The binder, a nanobody, covered a patch of β-strands and adjoining loops on an archaeal mannose-6-phosphate isomerase type II C-terminal domain-containing protein. This surface mixed exposed hydrophobic side chains with charged ones. All structures and binding outcomes described here were computed, and none was measured.

Target sequence: MKIIDKPWGREISLFNNGHVRAKIIEINPGQKLSLQYHNKKIEFLAWIDGSGEIILGNKKRAYNKDTDNKGVMIFPKTRHRFMSTKTEKVRYLELSVGSDLDIIRIEDNYGRINE

Starting nanobody: QVQLVESGGGLVQAGGSLRLSCAASGRLDNVEFMGWFRQAQGKEREFVATILLSDDYTYYTNSVKGRFTISRDDATNTVYLQMNSLKPEDTAIYYCAALLPKENVTVTLPSDYDYWGQGTQVTVSS

Residues were numbered sequentially along each chain, without an antibody scheme. Initially, binder CDR3 residues N104, V105 and V107 formed backbone hydrogen bonds with target L101, I103 and R105, while CDR1 and CDR2 covered target Y37, R79, I104, I106 and E107. Each mutant was compared with its parent sequence, the best design up to that point.

## Mutant 1

S54F and D56G in CDR2 and L109R in CDR3 replaced residues with no stable target contact. Predicted binding was stronger, and all three were retained. The new residues also lacked stable contacts, although binder V105 now rested against target I104. The contacts did not reveal which mutation helped.

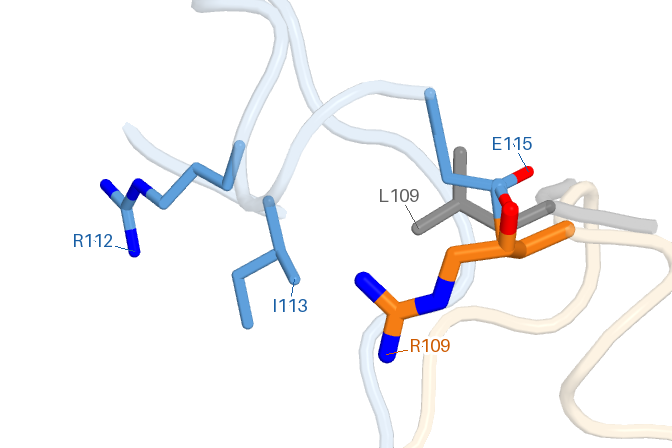
L109R near target R112, I113 and E115, with the old side chain gray, the new one orange and target residues blue. Only one of the repeated predictions is pictured each time, with dashes for its possible hydrogen bonds; some don't hold up in repeat predictions, and the text doesn't count them.

## Mutant 2

F54Y, Y57H and Y59L altered CDR2, where F54 had no stable partner, Y57 touched target L35, R79 and I106, and Y59 touched target I106 and E107. The mutant greatly underperformed in silico. It could not be placed reliably on the target, possibly because both tyrosines covering target I106 had been replaced.

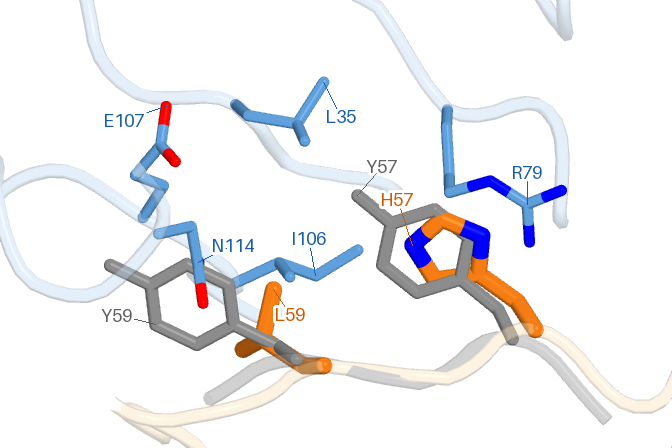
Y57H and Y59L with target L35, R79, I106 and E107.

## Mutant 3

D55P replaced the salt-bridge partner of target R79, Y59H a ring against target I106 and E107, and T106N a residue grazing target R105. By the model, binding became far less likely. No dependable binding arrangement emerged. Losing the salt bridge or constraining CDR2 with proline may have contributed.

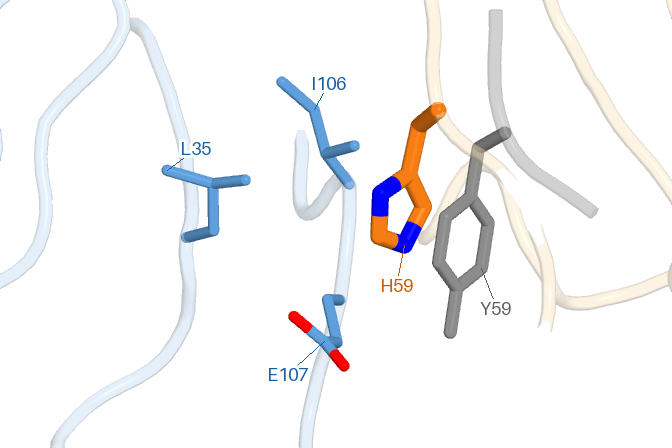
Y59H beside target L35, I106 and E107.

## Mutant 4

E32I and N104M replaced side chains hydrogen-bonded to target Y37 and R105, respectively, while T108K changed one brushing target I106 and E115. Predicted binding was much weaker. Binder M104 kept its backbone bonds and lay against target L101 and I103, and K108 reached target I113. Both side-chain hydrogen bonds disappeared, however, and the added packing apparently did not compensate.

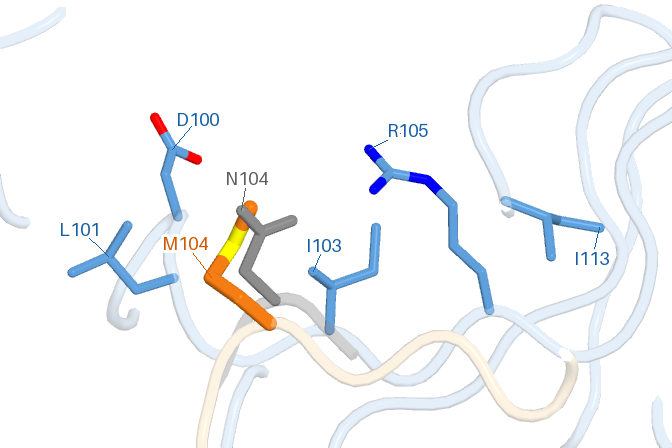
N104M among target L101, I103 and R105.

## Mutant 5

T106L alone changed the CDR3 threonine that lightly touched target R105. The mutant was superior by the score and became the parent sequence. Leucine packed more fully against that arginine, probably because its larger nonpolar side chain could cover the hydrocarbon stretch beneath the charged tip.

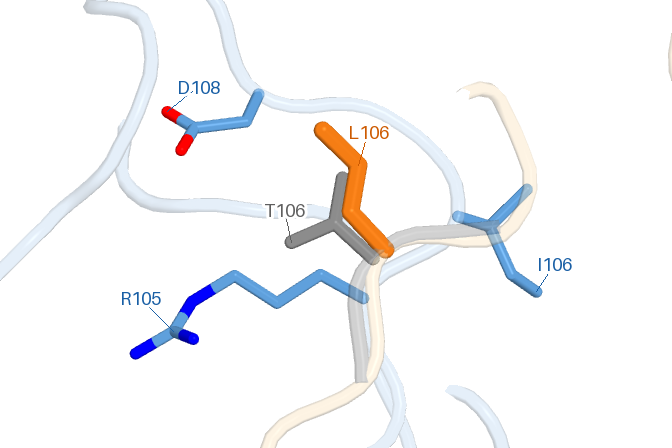
T106L beside target R105, I106 and D108.

## Mutant 6

Y57G removed the CDR2 ring lying on target R79 and I106. Predicted binding weakened sharply. Glycine made no lasting contact, and binder Y59 gained a hydrogen bond to target R79 while losing its packing on target E107. Lost surface coverage, perhaps with greater loop flexibility, was the likely cause.

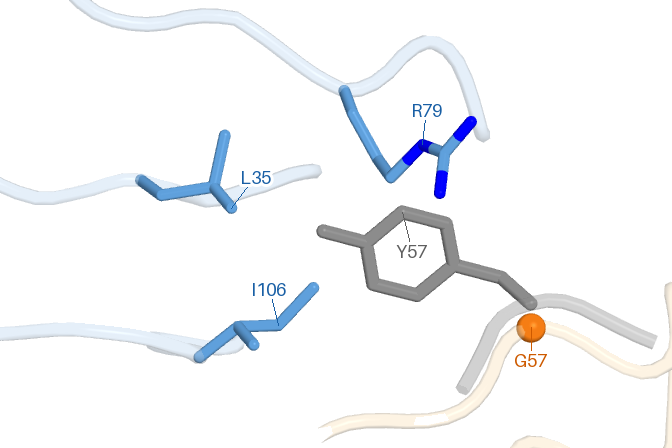
Y57G with target L35, R79 and I106.

## Mutant 7

L52F enlarged the CDR2 residue resting on target Y37. This mutant was far inferior by the score. Phenylalanine kept that contact and binder E32 gained a salt bridge to target K77, but binder F33 shifted from target I104 to I106. The added bulk may have disturbed neighboring packing.

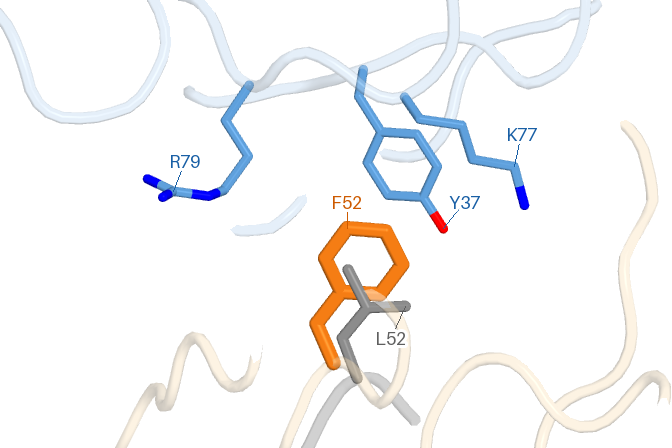
L52F near target Y37, K77 and R79.

## Mutant 8

Y59H changed the ring on target I106 and E107, N104L the amide bonded to target R105, and R109H a positive charge near target R112. The combination underperformed in silico. Binder H59 kept the tyrosine's partners, H109 met target I113, and L104 touched target L101, N114 and E115. Losing the hydrogen bond to target R105 may have outweighed any relief of charge repulsion.

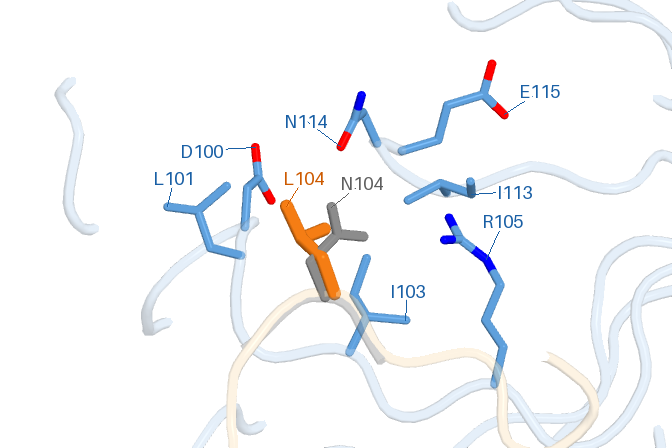
N104L among target L101, I103, R105, N114 and E115.

## Mutant 9

F54L changed a ring that now lay on target K77, while N104D and L106T changed two partners of target R105. The model rated binding far less likely. Binder D104 formed a salt bridge with that arginine and T106 still touched it, but L54 only skimmed target K77. Reversing the favorable T106L mutation probably contributed, and the new charge pair did not rescue the combination.

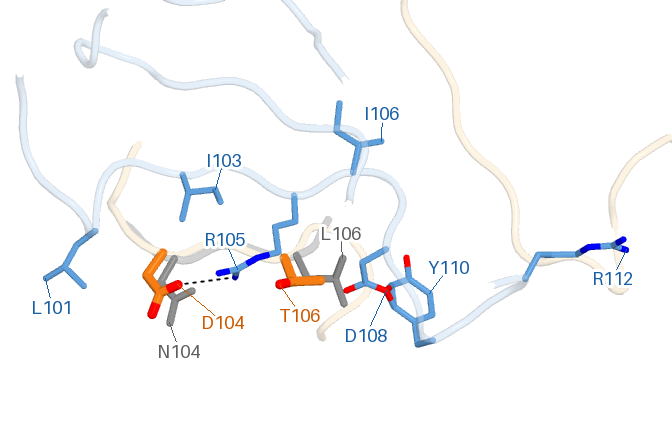
N104D and L106T with target L101, I103 and R105.

## Mutant 10

F33P replaced a CDR1 ring on target Y37 and I104, while E103Q and L106K replaced residues against target L101 and R105, respectively. Predicted binding was essentially unchanged, and the parent sequence was kept. Binder Q103 hydrogen-bonded to target S99, and K106 formed a salt bridge with target E115. These gains may have offset reduced packing at position 33 and the lost bond between binder E32 and target Y37.

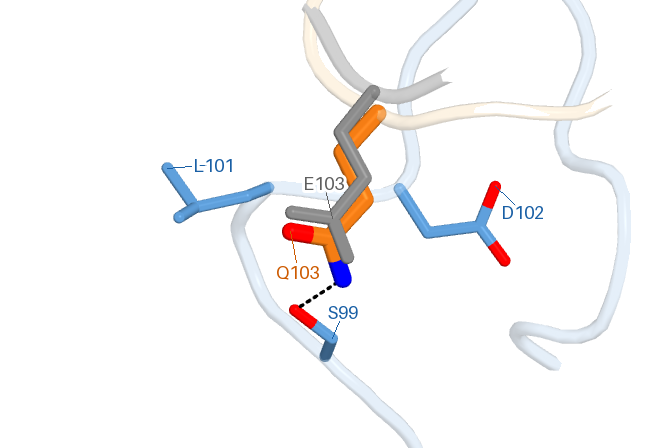
E103Q beside target S99, L101 and D102.

## Mutant 11

F33V changed the ring on target Y37 and I104, Y57F the ring on target R79 and I106, and T108S a marginal contact with target I106. The mutant outperformed the parent sequence in silico, and all three mutations were carried forward. Binder F57 touched target L35 as well as R79 and I106, whereas V33 and S108 made little or no contact. Binder E32 gained packing on target Y37, and E103 a hydrogen bond to target S99. A ring without a hydroxyl may have better suited the largely nonpolar patch, although Y57F was not tested alone.

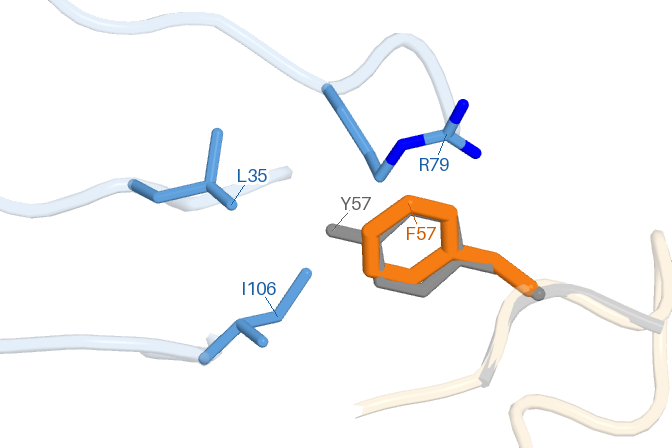
Y57F against target L35, R79 and I106.

## Mutant 12

L52F altered the contact with target Y37, F57Y that with target L35, R79 and I106, and L106T that with target R105. Predicted binding was weaker. Binder F52 additionally reached target I106, Y57 lost target L35, and T106 kept its partner. The decline was consistent with the single mutations that had favored leucine at positions 52 and 106.

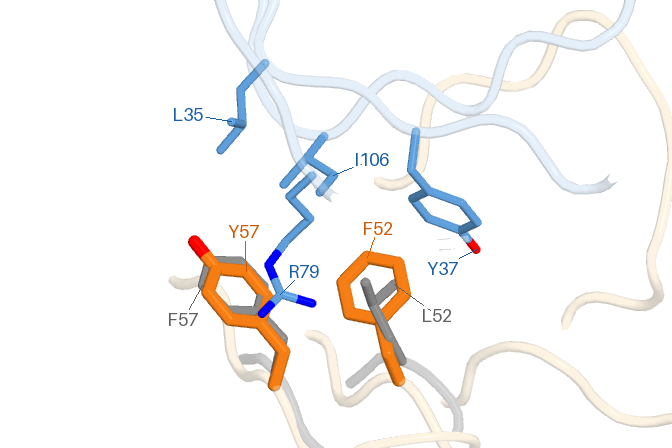
F57Y and L52F with target L35, Y37, R79 and I106.

## Mutant 13

L52F, beside target Y37, was combined with V105F and V107L, which replaced valines bonded to the target backbone and resting on target I104 and I106. Binding was much less likely by the model, which found no reliable placement. Valine favors extended strands, so bulkier replacements may have disrupted the backbone pairing, though L52F had been damaging alone.

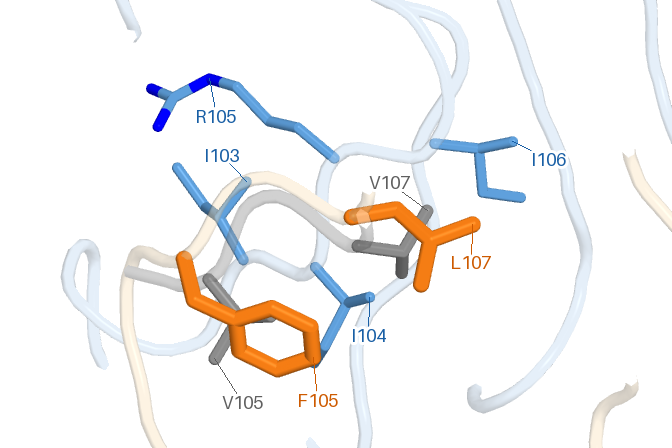
V105F and V107L along target I103, I104, R105 and I106.

## Mutant 14

E103Y, V105T and L106S changed CDR3 side chains that contacted target S99 and L101, I104, and R105, respectively. The result was inferior by the score. Binder Y103 touched target L101 and D102 without bonding to S99. Binder T105 kept only its backbone bonds, and S106 bonded to the backbone of target I113. Reduced hydrophobic cover over the target strand was a plausible cause.

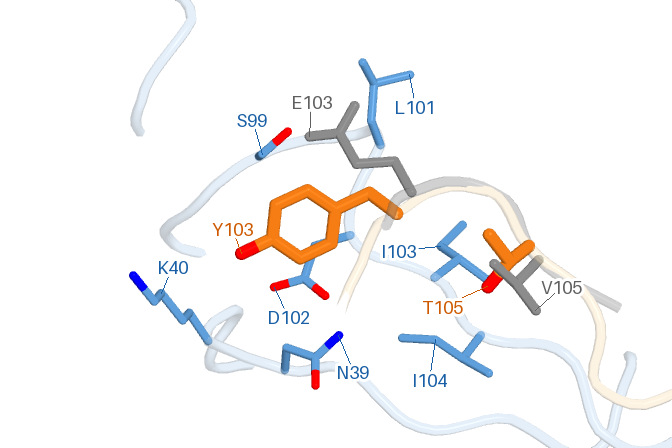
E103Y and V105T near target S99, L101, D102 and I104.

## Mutant 15

L52F enlarged the residue on target Y37, F57L shrank the one on target L35, R79 and I106, and L106A shortened the one on target R105. Predicted binding fell steeply. Binder F52 spread onto target R79 and I106, but L57 retained only target R79, and A106 scarcely reached target R105. Extra bulk at position 52 apparently could not replace the lost packing.

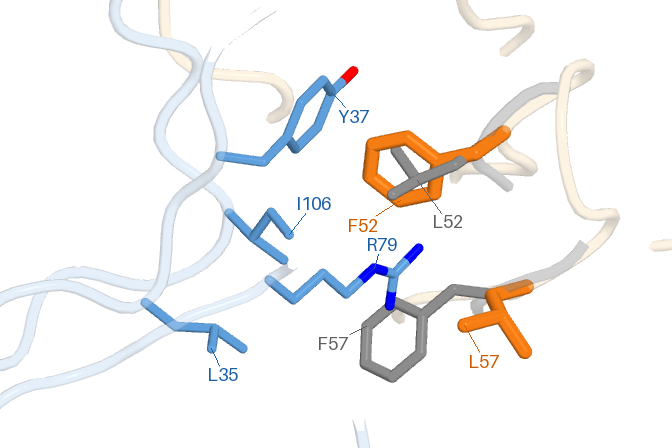
L52F and F57L with target L35, Y37, R79 and I106.

## Mutant 16

F57W changed the ring on target L35, R79 and I106, E103D the partner of target S99 and L101, and R109Y a residue grazing target R112 and E115. In silico, the mutant underperformed. Tryptophan kept the same partners, and binder Y109 and D112 engaged target R112. The shorter D103 lost the bond to target S99 and sat near the like charge of target D102, which may explain the decline.

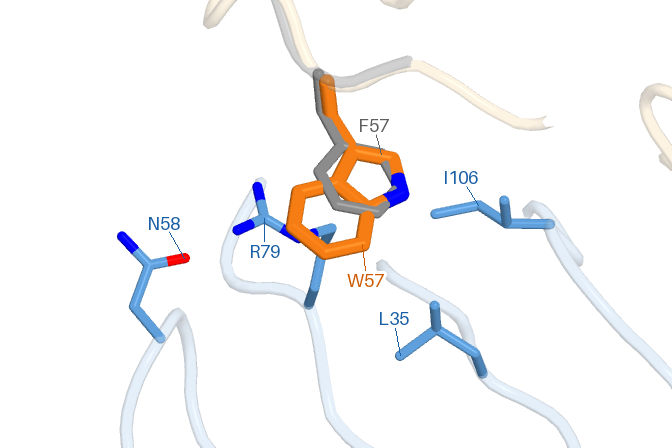
F57W beside target L35, R79 and I106.

## Mutant 17

F54G removed a ring now covering target Y37 and K77, F57Y changed the one on target L35, R79 and I106, and L106S shortened the partner of target R105. The score placed this mutant far below the parent sequence. Binder Y57 added a hydrogen bond to target E107, but G54 and S106 made little or no contact. Binder E32 exchanged its bonds to target Y37 and N39 for a salt bridge with target K77. The packing losses probably dominated.

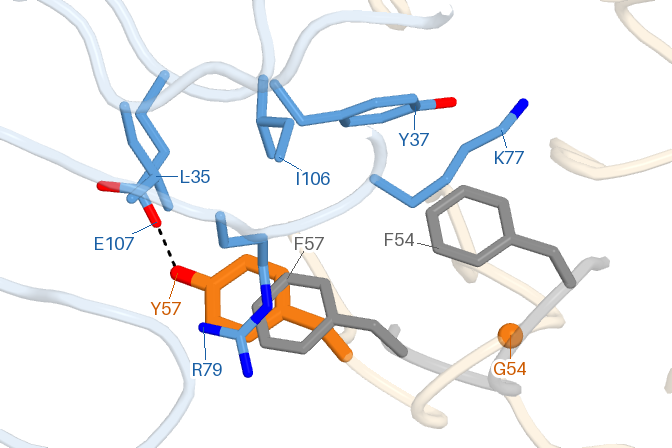
F57Y and F54G with target Y37, K77, R79, I106 and E107.

## Mutant 18

E103V alone replaced the glutamate that hydrogen-bonded to target S99 and lay against target L101. Weaker binding was predicted. Valine touched target L101 and D102 but could not bond to the serine, and binder E32 lost its bond to target N39. This suggested that position 103 benefited from a long side chain with a polar tip.

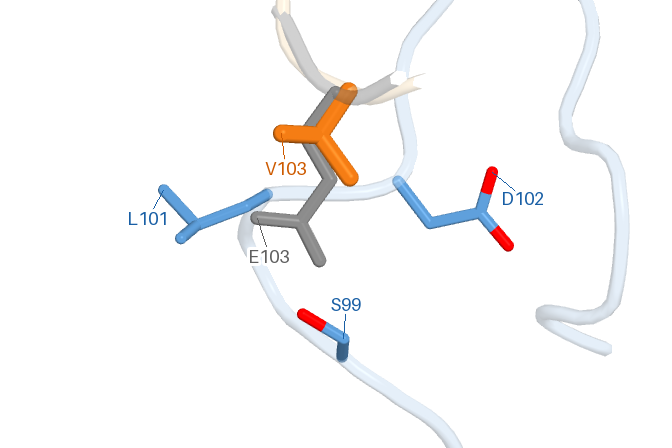
E103V near target S99, L101 and D102.

## Final design and preferences of the target

Mutant 11 was the best design overall, with far stronger predicted binding than the starting nanobody. It carried F33V, S54F, D56G, Y57F, T106L, T108S and L109R, and its interface was modelled with confidence.

Final sequence: QVQLVESGGGLVQAGGSLRLSCAASGRLDNVEVMGWFRQAQGKEREFVATILLFDGFTYYTNSVKGRFTISRDDATNTVYLQMNSLKPEDTAIYYCAALLPKENVLVSRPSDYDYWGQGTQVTVSS

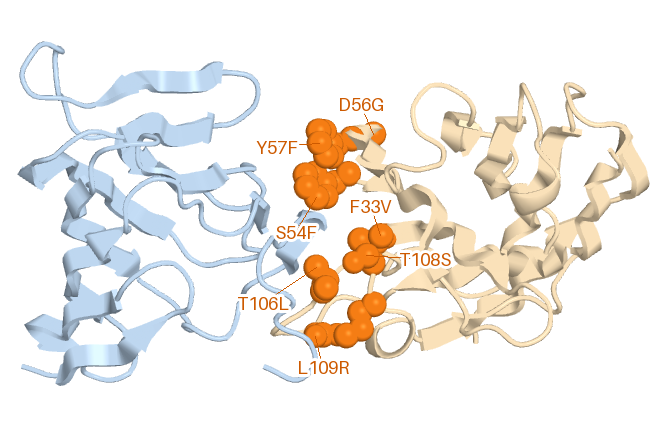
The final complex, with the target pale blue, the binder pale orange and side chains differing from the start as orange spheres.

The predictions favored a CDR3 paired with the target backbone through N104, V105 and V107, with leucine at position 106 covering target R105. They also favored polar tips on binder E103 and N104, bonded to target S99 and R105. In CDR2, the preferred set comprised a compact L52 on target Y37, an aromatic F54 over target Y37 and K77, an acidic D55 opposite target R79, and the F57 and Y59 rings around target I106. Binder E32 added hydrogen bonds to target Y37 and N39.

Single mutations argued against phenylalanine at binder position 52, glycine at 57, valine at 103 and threonine at 106. The other preferences rested on combined mutations and were less certain. Overall, the predictions favored keeping hydrophobic packing and hydrogen bonds together, since mutants that gave these up usually fared worse even when they gained a salt bridge.